Redesigning a nanobody against lambda NinG

The target is the NinG protein of bacteriophage lambda: MAIKIKPADTWFSKCIRQASKWTCERCGSVHEPGSMGLHCSHVFSRRHRTIRWCKENAQALCFSCHQWYGGNPVDSGAWVENEIGEGVIMVLREKMNLRIRVSKLEEKEIARHYKQQYENLLAGATDFDSWQ

The starting nanobody, numbered sequentially along its chain, is: EVQLVESGGGLVQTGDSLRLSCAASGSTISTTVNAWFRQAPGKQRELVARVFANGWLKYADFAKVRFTISRDTAKQTVYLQMSSLRPEDTAVYYCAVIEGFRDYWGQGTQVTVSS

Every structure and outcome here is a computed prediction, and none has been tested at the bench.

The first variant is W56F, and its predicted binding is far weaker than that of the starting design. The binder's W56, in CDR2, lies against target residues S20, K21, T23 and E25, where a helix gives way to a loop. Phenylalanine keeps only K21 and T23, so the smaller ring probably covers too little of this surface, despite a new contact between binder W105 and target N82.

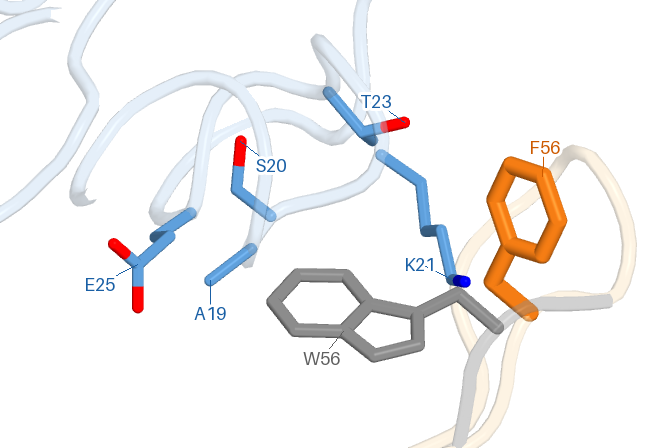
W56F beside target A19, S20, K21, T23 and E25, with the old side chain gray, the new one orange and the target's residues blue. Only one of the repeated predictions is pictured each time, with dashes for its possible hydrogen bonds; the text counts only contacts that most of the models share.

The D103N mutant should bind about as well as the running best, which remains the starting design. Removing this CDR3 charge ends a salt bridge to target R26, and the asparagine finds no lasting partner. The bridge may be worth little, as is common when charges are exposed to water.

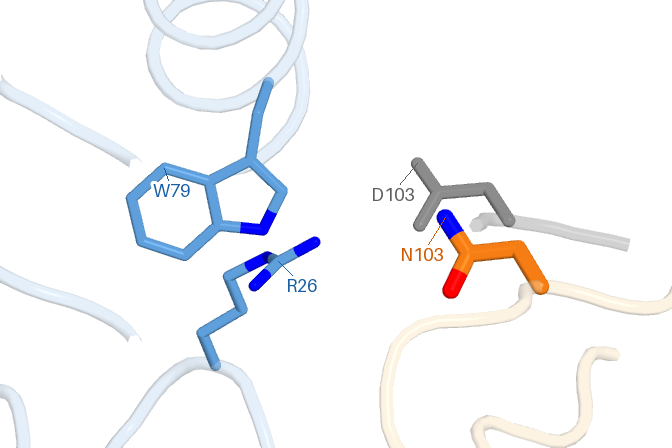
D103N with target R26 and W79.

W56N is predicted to weaken affinity sharply. Asparagine hydrogen bonds to target T23 but gives up the tryptophan's broad contact, and the backbone hydrogen bond between binder L47 and target N82 also goes. A small polar group seems a poor trade for a large flat ring.

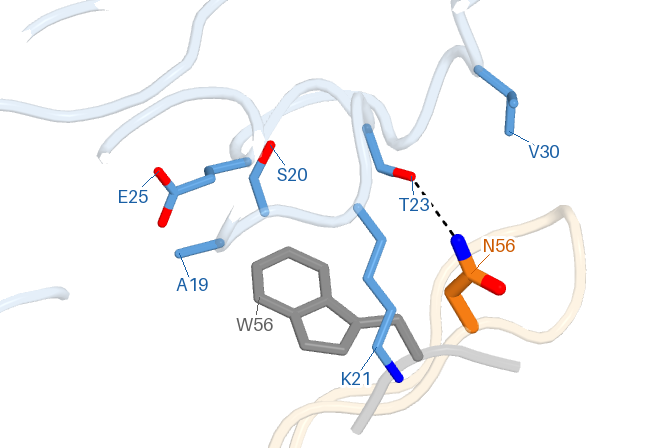
W56N with target S20, K21, T23 and E25.

F52L yields a binder expected to grip far less firmly than the running best. The binder's F52, also in CDR2, rests against T23, E25 and G28 in the target's loop. With leucine, the nanobody cannot be placed reliably on the target, which suggests that being hydrophobic is not enough here.

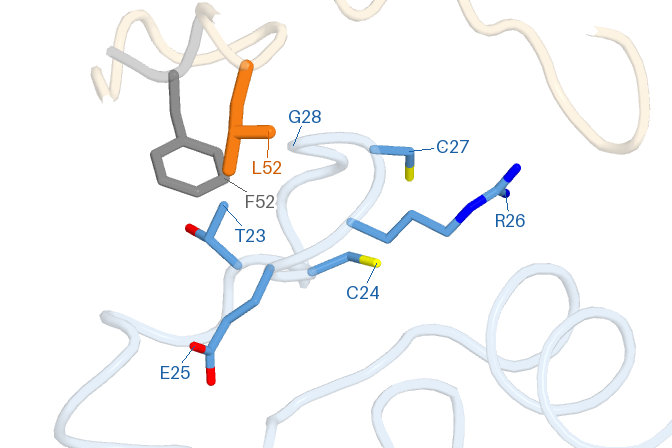
F52L with the target stretch from T23 to G28.

Carrying F52W/W56F, the nanobody is predicted to be a weaker binder than the running best. W52 meets target E25, C27 and G28 and hydrogen bonds to the backbone of R26, while F56 sits against target T23 and V30. Between them, binder N54 trades its hydrogen bond to target T23 for one to the G28 backbone. The drop is milder than for W56F alone, so the larger ring at 52 may partly compensate.

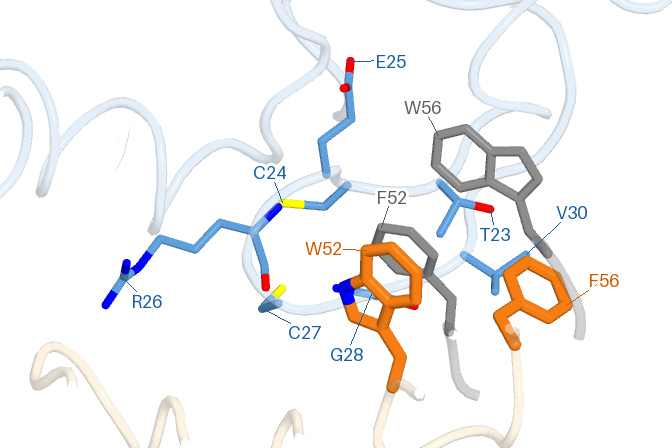
F52W/W56F with target T23 through G28 and V30.

Next comes F52Y/F101L, whose computed binding is stronger than that of the running best. Y52 keeps the ring's contacts with target T23, E25 and G28 and adds a hydrogen bond to the E25 backbone. In CDR3, F101 lay against target S64, C65 and W68, whereas L101 only grazes R26, C27 and C65, and the bridge from binder D103 to target R26 drops out. The tyrosine's hydroxyl is a plausible source of the gain, though the swaps arrive together and neither can take the credit. Both carry forward in the new running best.

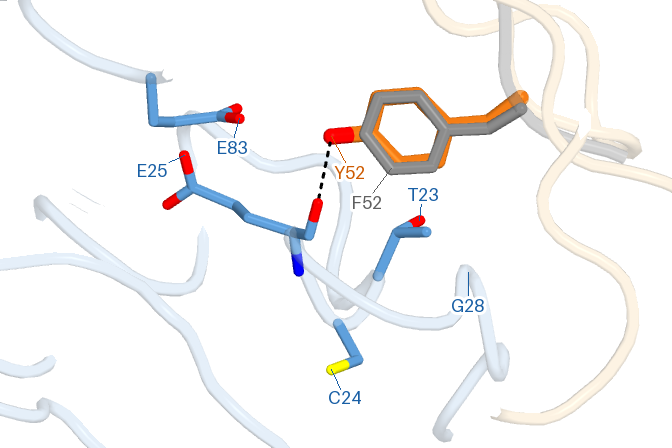
F52Y with target T23, C24, E25, G28 and E83.

The R50K/Y52H mutant is expected to bind far less avidly than the running best. In CDR2, K50 preserves the arginine's salt bridge to E83 on a target helix and adds a hydrogen bond to the backbone of target E25. H52 still meets target T23 and E25 but loses G28 and the tyrosine's hydrogen bond. The smaller, more polar ring may fit the loop poorly, but the lysine could share the blame.

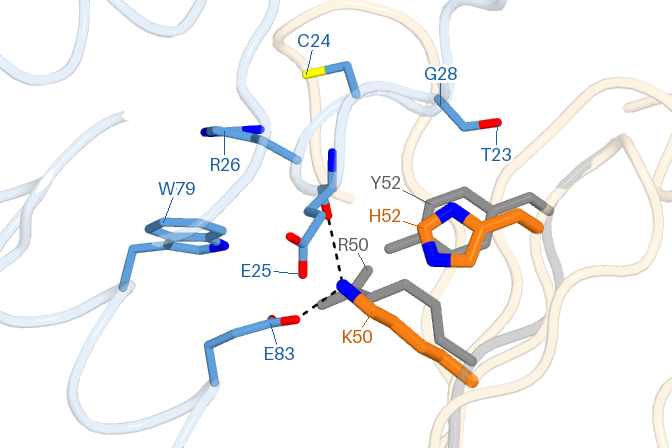
R50K/Y52H with target T23, E25, G28 and E83.

V33T/Y52F lowers predicted affinity. Threonine at binder position 33, in CDR1, skims target C27 and G28 just as valine does. F52 keeps the ring contacts but cannot hydrogen bond to the backbone of target E25. That fits a useful role for the tyrosine's hydroxyl, although a cost from the threonine cannot be excluded.

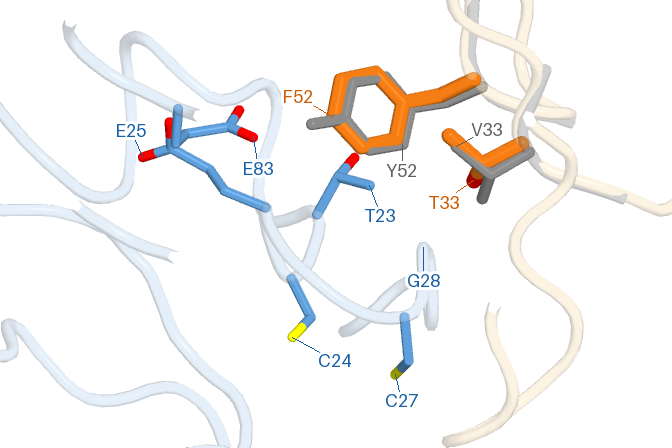
V33T/Y52F with target T23, E25, C27 and G28.

V33Y/W56H gives a binder whose modelled grip is far looser than that of the running best. It adds bulk at a position that only brushes target C27 and G28, and shrinks the ring that covers target S20, K21, T23 and E25. No dependable binding arrangement emerges, so the new contacts are unknown, but the earlier swaps at 56 make histidine a suspect.

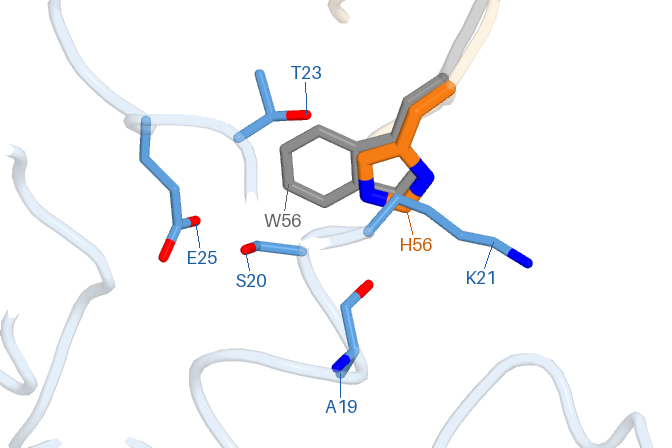
W56H with target A19, S20, K21, T23 and E25.

With Y52T, the nanobody is predicted to be a much weaker binder than the running best, and its position on the target becomes uncertain. Threonine has a hydroxyl too, but it is probably too short to reach the backbone of target E25, and it offers no ring to lay across T23 and G28.

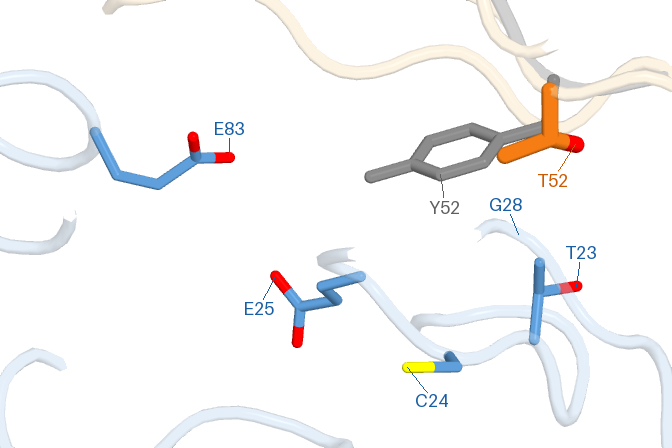
Y52T overlaid on the earlier design's pose, with target T23, E25 and G28.

For the I98T variant, predicted binding is stronger than that of the running best. Old and new side chains at this CDR3 position both make only glancing contact with target R26 and C27, so the contacts do not explain the gain. A smaller, polar residue may simply suit the edge of the interface. T98 joins Y52 and L101 in the running best.

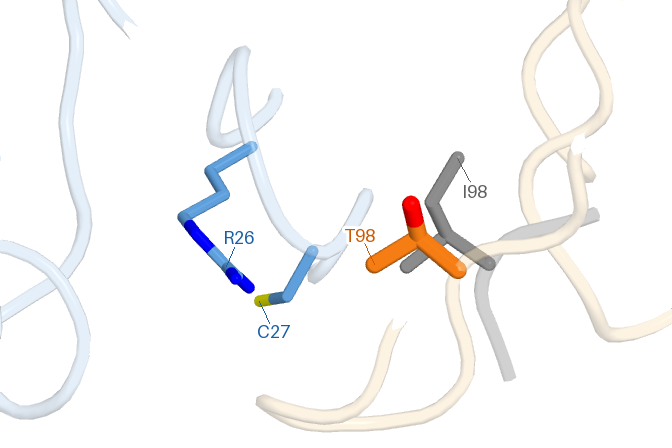
I98T with target R26 and C27.

The Y52S/L101I mutant is expected to bind far less tightly, and it has no trustworthy placement on the target. In the running best, L101 touches target W68 and hydrogen bonds through its backbone to target R26, while Y52 covers the target's loop. Losing that ring is the likelier problem, given Y52T, but isoleucine's different branching may also matter.

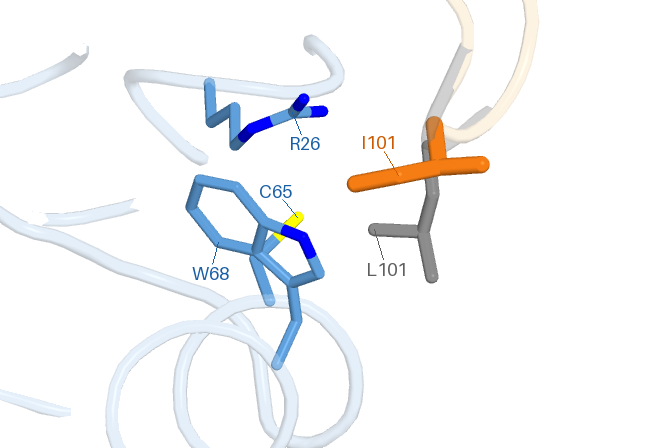
L101I overlaid on the earlier design's pose, with target R26, C65 and W68.

T98D/G100A greatly weakens computed affinity. Both CDR3 residues start at the fringe, T98 near target R26 and C27, and G100 near C27. The variant's complex is too uncertain to read contacts from. The new charge may be poorly accommodated, or the binder's loop may need a bend that glycine allows and alanine resists.

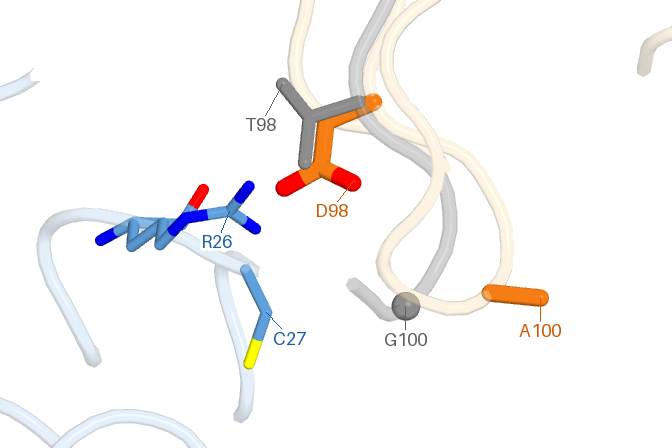
T98D/G100A overlaid on the earlier design's pose, with target R26 and C27.

V33Y alone yields a binder predicted to grip about as firmly as the running best. Where valine hardly reaches the target, tyrosine settles against C27 and G28 and hydrogen bonds to the C27 backbone. Binder Q44 and W56 also gain hydrogen bonds, to target E86 and A19 respectively, yet none of this brings a clear benefit and the swap is not kept. Its harmlessness here points to W56H as the trouble in the earlier pair.

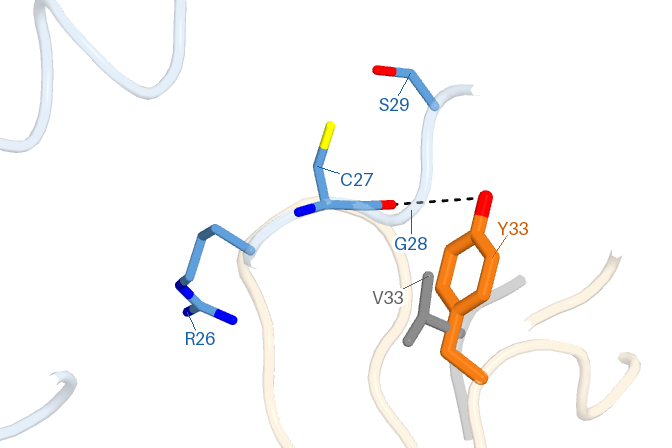
V33Y with target R26, C27, G28 and S29.

Carrying R102T, the nanobody is expected to bind much like the running best, which stays in place. This CDR3 arginine only skirts target R26, and threonine makes no persistent contact, so the position appears to contribute little.

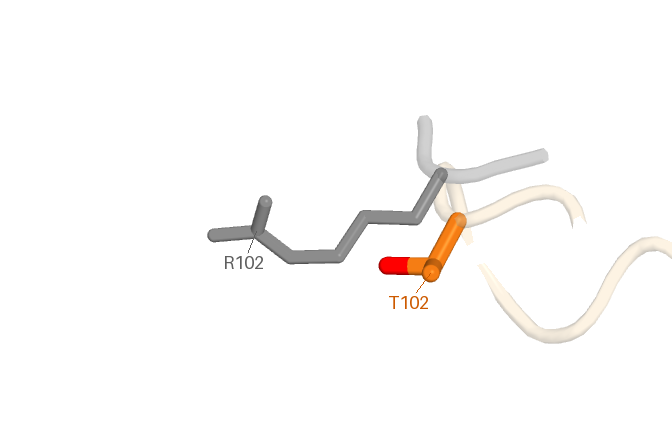
R102T, with no target residue close enough to be drawn.

With D103L, predicted binding is on par with that of the running best, and the swap is not adopted. Leucine loses the salt bridge to target R26 and picks up no stable contact of its own. Although contacts shift elsewhere too, the result echoes D103N and suggests that the bridge is dispensable.

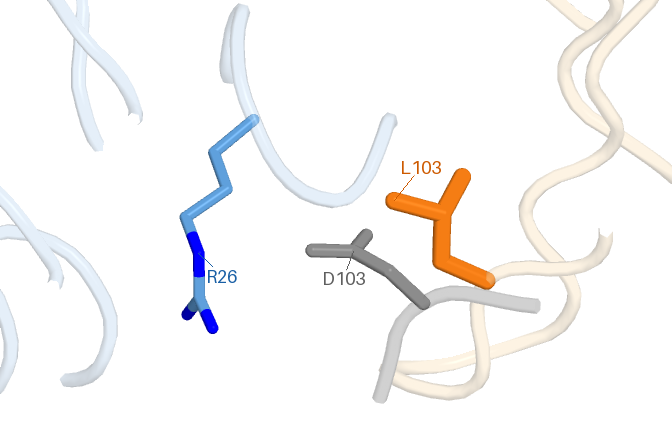
D103L with target R26.

The best design overall carries F52Y/I98T/F101L and is predicted to bind far better than the start, with a confidently modelled interface: EVQLVESGGGLVQTGDSLRLSCAASGSTISTTVNAWFRQAPGKQRELVARVYANGWLKYADFAKVRFTISRDTAKQTVYLQMSSLRPEDTAVYYCAVTEGLRDYWGQGTQVTVSS

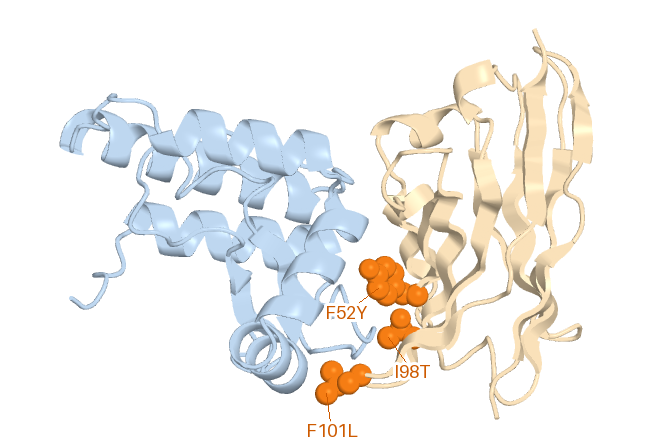
The whole final complex, with the target pale blue, the binder pale orange and the side chains changed by F52Y/I98T/F101L as orange spheres.

Above all, the predictions favor large aromatic side chains in CDR2, laid against the target's S20 to G28 stretch. Binder position 56 does best with tryptophan, and position 52 with tyrosine, whose ring covers the loop while its hydroxyl can reach the backbone of target E25. Around them, binder N54 hydrogen bonds to target T23, and framework F37 and L47 meet the target helix at N82 and E83. The binder's positive R50, K58 and K64 face the target's acidic E25, E83 and D127, although none of these supporting residues is tested alone.

Elsewhere, the predictions favor threonine at binder position 98, accept leucine at 101 alongside Y52, and tolerate the single swaps tried at 33, 102 and 103. They argue against shrinking W56, putting a small or nonaromatic residue at 52, and combining aspartate at 98 with alanine at 100.